Designing a minibinder against a DUF2383 domain-containing protein

A phenylalanine at the end of a helix is the landmark of this site on the target, a DUF2383 domain-containing protein. Leucines, methionines and several positively charged residues share the surface with it. The binder has 67 residues in three helices. Every structure and binding outcome described here is predicted by computer, and none is measured.

Target sequence: MHMDAHEVKTLNQLLEGQYMGIHSYDHFLEHLSEESSLYDTMTAINHDLERHASLLAARIEALDGVPLKSEGTMGTIQRWLGELFDRPHGEEDILKHAIKGENMYGIRMSEKIARQGLDEESLQLVHRIIDEQREHVDQLKKKLHH

Starting binder: MPRRLSDETTRRALDVLERVVDSSDDDDPLTTVTAIHHLEDLEERAEGGGEEIRSLLDRAERMWDRA

In silico complex, binder last:
Amino acid sequence: MHMDAHEVKTLNQLLEGQYMGIHSYDHFLEHLSEESSLYDTMTAINHDLERHASLLAARIEALDGVPLKSEGTMGTIQRWLGELFDRPHGEEDILKHAIKGENMYGIRMSEKIARQGLDEESLQLVHRIIDEQREHVDQLKKKLHH
Amino acid sequence: MPRRLSDETTRRALDVLERVVDSSDDDDPLTTVTAIHHLEDLEERAEGGGEEIRSLLDRAERMWDRA
């Protein structure tokens, strides 16, 4: 019905945000030594985002929608702007970028979407994503201040 | 410490970000939040154009609040 189409669109926006995060962490990990104290932390976070993306895709399919498979046009724009601003320099800069991405594409997006009339099952998934990404921010902030 | 951006780079980024903000609407929070993210980065790194950056950022934040 009309609500299912809106819900699918809404969940796909969050899914696209998770892909933007996943690709950012892939990029950060390419610039970190495997011996870096951040490597295992960022690998575990990226794995969580992949799990979020899988759960969102499954939920969208359950609503008879078609889940996005990539970050799409907005991710391309984000990468272009990132190259224009400078690449991250060093572990502190990587940490600051990761924290901002988690806050913007994960937490702020999920909080906005939670207010848009999702059914109970979708809302539970969105709240799980919020809780986990808040934990990511806490982990990253501890590394930044350590 | 983040590097400061040249005036040319700042203007190019502003041109792109203004078009991103102009393309946003009430049911496109991802586009709006992407603009906010990069406008905040630009405000932190730009040497000049601060009033223009802040004005566009305020506009994007108002769009976010409405979405």
């Amino acid at each position: 019905m009309h609500m299912d189409a809106h819900e699918v669109k809404t969940l796909n926006q969050l899914l696209e945000g998770q892909y933007m995060g996943i690709h950012s962490y892939d990029h950060f990990l390419e610039h970190l030594s495997e011996e870096s104290s951040l490597y295992d932390t960022m690998t575990a976070i990226n794995h969580d985002l992949e799990r979020h993306a899988s759960l969102l895709a499954a939920r969208i399919e359950a609503l008879d929608g078609v889940p996005l498979k990539s970050e799409g046009t907005m991710g391309t724009i984000q990468r272009w702007l990132g190259e224009l601003f400078d690449r991250p320099h060093g572990e502190e800069d990587i940490l600051k970028h990761a924290i901002k991405g988690e806050n913007m594409y994960g937490i702020r997006m999920s909080e906005k979407i939670a207010r848009q009339g999702l059914d109970e099952e979708s809302l539970q998934l969105v709240h799980r994503i919020i809780d986990e990404q808040r934990e990511h921010v806490d982990q990253l902030k501890k590394k930044l201040h350590h | 410490m983040p590097r400061r951006l040249s005036d040319e780079t700042t203007r190019r980024a502003l041109d792109v970000l203004e078009r991103v903000v102009d393309s946003s609407d009430d049911d496109d929070p991802l586009t709006t939040v992407t603009a906010i993210h990069h406008l905040e980065d630009l405000e932190e790194r730009a040497e000049g154009g601060g009033e223009e950056i802040r004005s566009l950022l305020d506009r994007a934040e108002r769009m976010w609040d409405r979405a």

Each round edits the incumbent, the best design so far, and is judged against it. Edited residues always belong to the binder, and the residues they contact belong to the target.

Round 1. W64D puts aspartate in place of a helix 3 tryptophan that lies against the target's R108, M109 and K112 and makes a backbone hydrogen bond to K112. The variant ranks lower and is dropped. It has no reliably predicted pose, so its contacts are unknown, but a short, charged side chain probably cannot cover the surface that the large ring does.

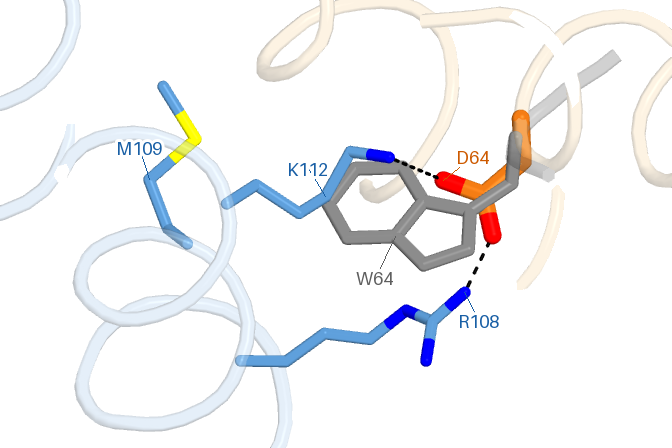
W64D beside target R108, M109 and K112, with the old side chain gray, the new one orange and target residues blue. These views use one predicted model apiece and draw its polar contacts as dashes; a bond that most other predictions lack is treated as absent in the text.

Round 2. D27E lengthens an acidic residue in the loop before helix 2, where it makes a backbone hydrogen bond to Q13. Computed binding stays about level, and the incumbent stands. Glutamate keeps that bond and adds a salt bridge to K9, while binder D41 loses its bridge to K100, so gain and loss may cancel.

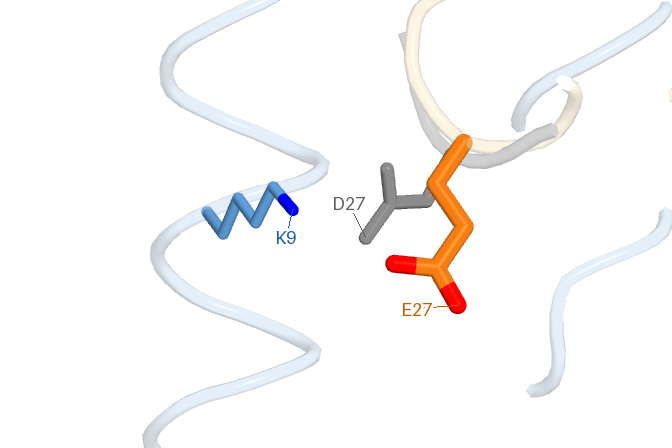
D27E next to target K9.

Round 3. I36Q changes a helix 2 isoleucine that only grazes M104 and R108, and W64E replaces the tryptophan resting on R108, M109 and K112. The pair comes out far behind in the prediction and is discarded. The binder cannot be placed with confidence. Both edits remove nonpolar surface, but this round cannot divide the blame between them.

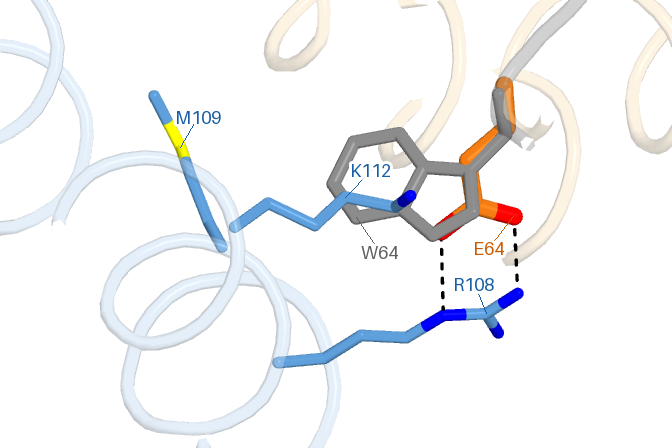
W64E with target R108, M109 and K112.

Round 4. T9V swaps a hydroxyl for a methyl group in helix 1, where threonine touches L84. The edit is expected to help and joins the incumbent. Valine touches the same leucine, and a fully nonpolar side chain of similar shape plausibly suits it better. Elsewhere, binder H38 gains hydrogen bonds to Q78 and Y105 and binder V16 leaves L81, so the cause may not be purely local.

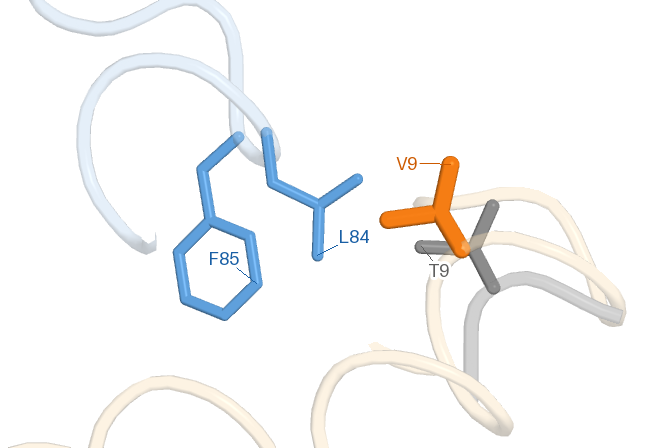
T9V near target L84 and F85.

Round 5. W64K puts a positive charge where the tryptophan covers R108, M109 and K112. Computed binding goes down sharply, and tryptophan stays. No dependable pose emerges. Repulsion from R108 and K112 may contribute, but since aspartate also fares poorly, loss of the ring is the likelier common cause.

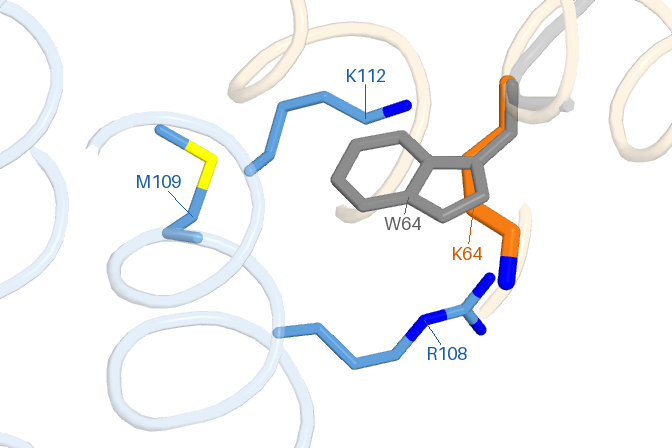
W64K laid onto the earlier design's pose, with target R108, M109 and K112.

Round 6. W64E, now on its own, replaces the same ring over R108, M109 and K112. It ranks lower and is not kept. Glutamate forms a salt bridge with R108 and retains the K112 contacts, but no longer touches M109, and binder H38 loses its bond to Y105. Even a complementary charge appears to be a poor substitute for broad nonpolar packing here.

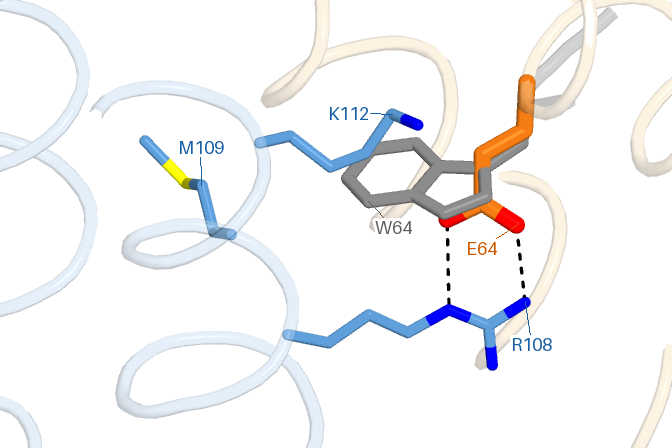
W64E facing target R108, M109 and K112.

Round 7. L17A trims a helix 1 leucine that sits against L81. The edit is expected to hurt, so leucine remains. Alanine has no lasting contact with the target, and binder L30 and H38 lose their hold on Y105 and Q78, respectively. The leucine's bulk may both cover L81 and help seat neighboring helix 2.

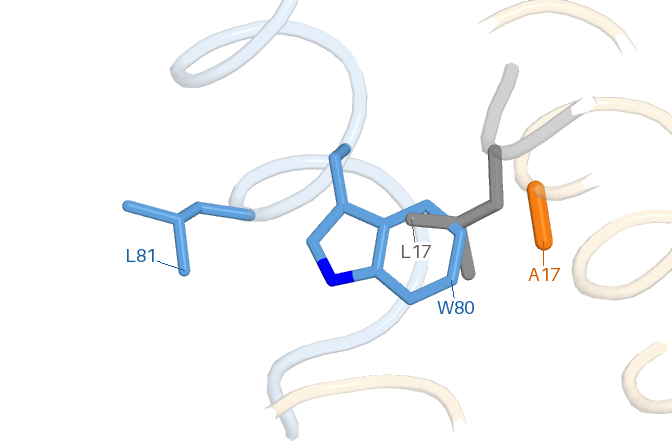
L17A near target W80 and L81.

Round 8. D27E is paired with E61L in helix 3. In the incumbent, D27 makes a salt bridge with K9 and E61 makes one with R108. The variant ranks about the same, and neither edit is adopted. E27 merely brushes Q13 and Q116, and L61 finds no steady partner. Both bridges vanish at little apparent cost, perhaps because water competes well for these charges.

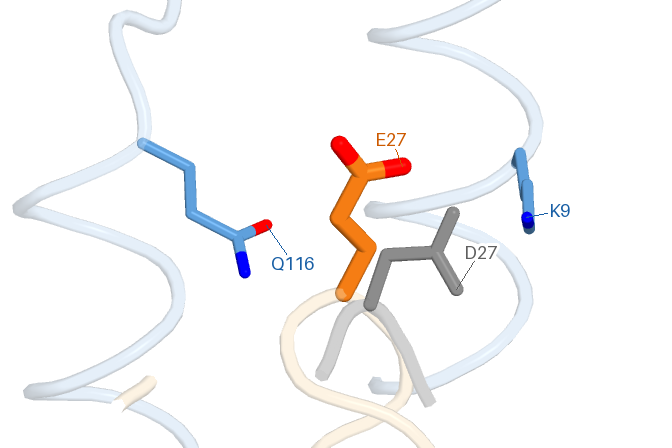
D27E with target K9 and Q116.

Round 9. H38F replaces a helix 2 histidine that hydrogen bonds to Q78 and Y105 and leans on Q78 and L81. Computed binding goes up, and the edit is carried forward. Phenylalanine gives up those hydrogen bonds but touches F85 as well as Q78 and L81, while binder H37 now bonds to Y105. A nonpolar ring probably matches this leucine and phenylalanine patch better than a polar one.

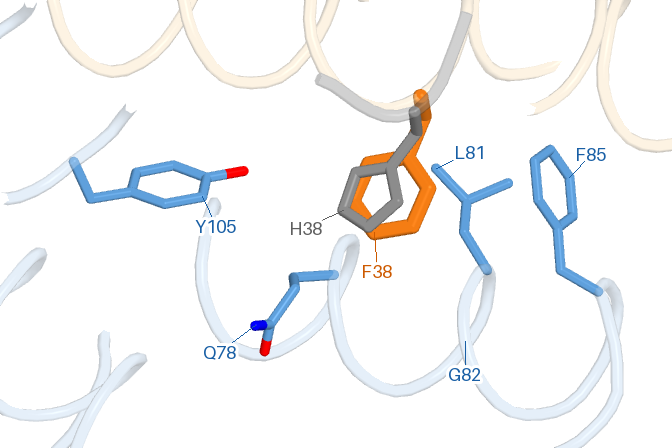
H38F among target Q78, L81, G82, F85 and Y105.

Round 10. D41E adds a methylene group to a helix 2 aspartate that touches F85. The variant comes out ahead in the prediction and becomes the incumbent. Glutamate stays on F85 and forms a salt bridge with R87 in the adjoining target loop, and binder R12 gains contact with W80. The extra reach likely lets one side chain serve both the ring and the charge.

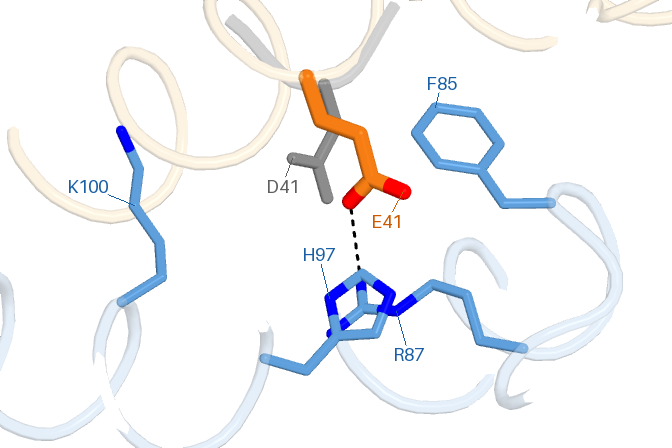
D41E with target F85, R87, H97 and K100.

Round 11. E41L exchanges that glutamate, which contacts F85 and R87, for a nonpolar side chain. It ranks lower, so glutamate is retained. Leucine still meets F85 but cannot pair with R87, and the contacts of helix 1 shift. Since aspartate, glutamate and leucine all touch F85, the salt bridge seems to be what sets glutamate apart.

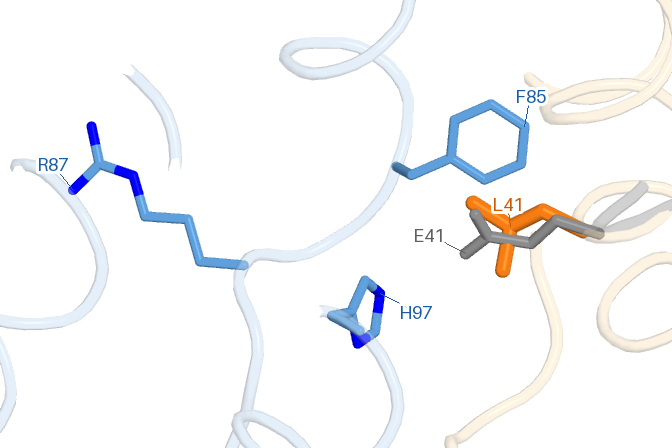
E41L beside target F85, R87 and H97.

Round 12. L5W enlarges a leucine that rests on F85 from the loop before helix 1. Computed binding goes down steeply, and the edit is rejected. Tryptophan touches both L84 and F85, yet binder E41 loses its contacts with F85 and R87. The larger ring may crowd this end of the site, gaining local contact at the expense of a more useful interaction.

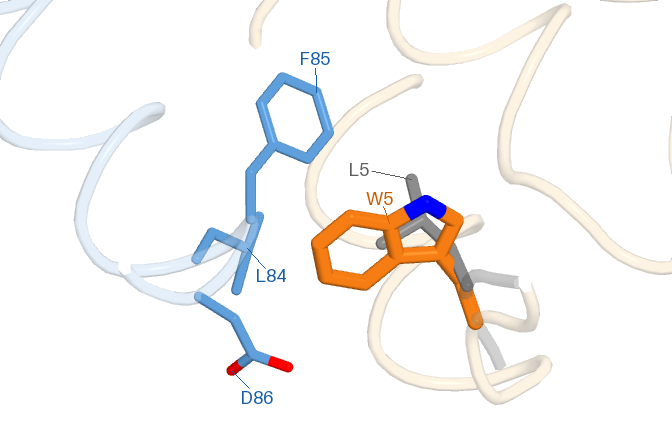
L5W near target L84, F85 and D86.

Round 13. L30V and E40P both alter helix 2, where L30 nestles among Q13, E16, M74, Y105 and M109 and E40 makes a salt bridge with K100. The design ranks far lower and is set aside. Valine keeps most of leucine's partners, trading Y105 for M20, while proline has no stable target contact, and binder V33 and H37 lose contacts too. Proline may distort the helix and valine may fill less space, but neither effect is isolated.

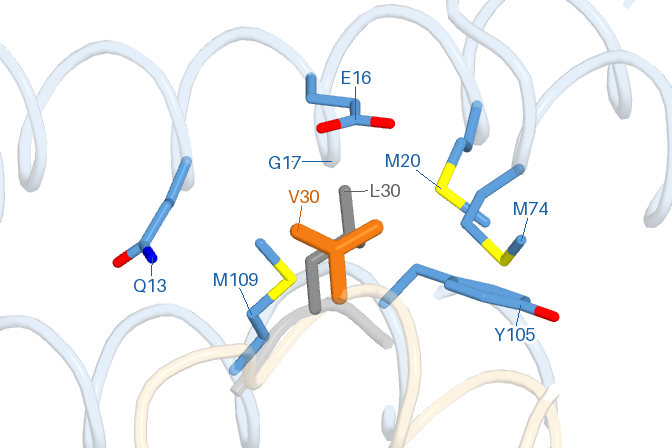
L30V among target Q13, E16, G17, M20, M74, Y105 and M109.

Round 14. E61Q neutralizes a helix 3 glutamate that has no persistent target contact in the current incumbent. The prediction is essentially unchanged, and E61 stays. Glutamine makes no steady contact either, which suggests that the bridge to R108 seen in some models matters little.

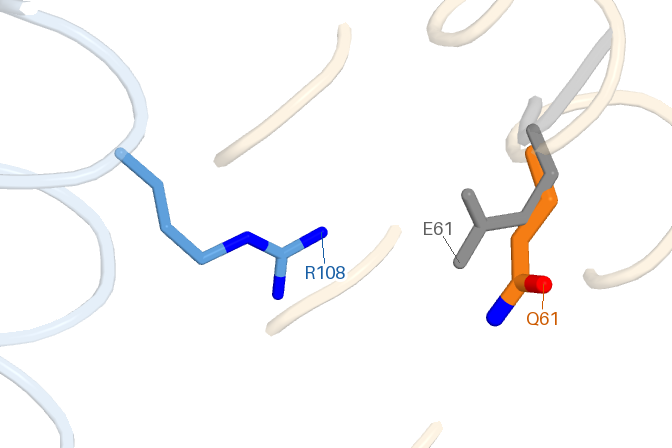
E61Q next to target R108.

Round 15. L30A shrinks the leucine that contacts Q13, E16, M74, Y105 and M109, and F38M replaces the ring lying on Q78, L81 and F85. Together they are expected to hurt badly, and neither is kept. Alanine reaches only M74 and M109, and methionine only L81. Thinner packing at both helix 2 positions is a plausible cause, though each edit's share is unknown.

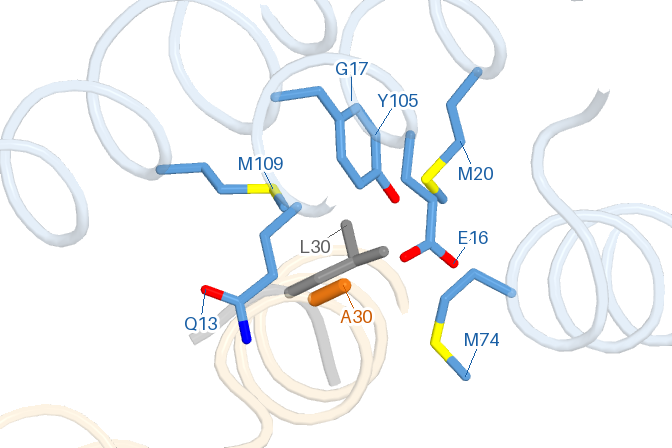
L30A among target Q13, E16, G17, M20, M74, Y105 and M109.

Round 16. P29V and V33I change the early turns of helix 2, where proline touches Q13, K112 and I113 and valine touches M104, Y105 and M109. The pair ranks higher, and both edits are adopted. V29 lies against M109 and K112, I33 adds R108 to valine's partners, and both V29 and binder L30 make backbone hydrogen bonds to Q13. Removing proline frees a backbone NH and isoleucine adds bulk, so either or both could explain the gain.

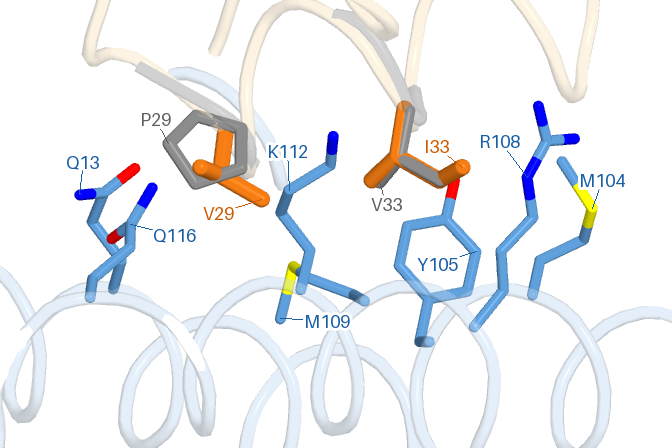
P29V and V33I with target Q13, M104, Y105, R108, M109, K112 and Q116.

The best design overall carries T9V, P29V, V33I, H38F and D41E. It ranks far higher than the start, and its interface is predicted with confidence.

Final binder: MPRRLSDEVTRRALDVLERVVDSSDDDDVLTTITAIHFLEELEERAEGGGEEIRSLLDRAERMWDRA

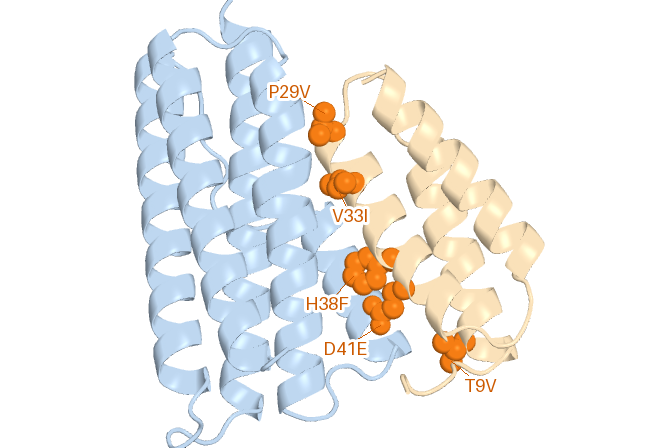
The whole final complex, with the target pale blue, the binder pale orange and side chains that differ from the start as orange spheres.

The predictions favor a binder that covers the target's L81, L84 and F85 with well-fitted nonpolar side chains: valine at binder position 9, leucine at 5 and 17, and phenylalanine at 38. At the edge of that patch, position 41 does best with glutamate, which is long enough to reach target R87.

Around target M109, the predictions favor tryptophan at 64, which also lies along R108 and K112. They also favor valine at 29, leucine at 30 and isoleucine at 33, with backbone hydrogen bonds to target Q13, although the evidence for these positions comes only from paired edits. The salt bridges from positions 27 and 61 appear dispensable.

The changes to avoid, by the same predictions, are a charge at 64, alanine at 17, tryptophan at 5 and leucine at 41, along with a smaller residue at 30 combined with either proline at 40 or methionine at 38.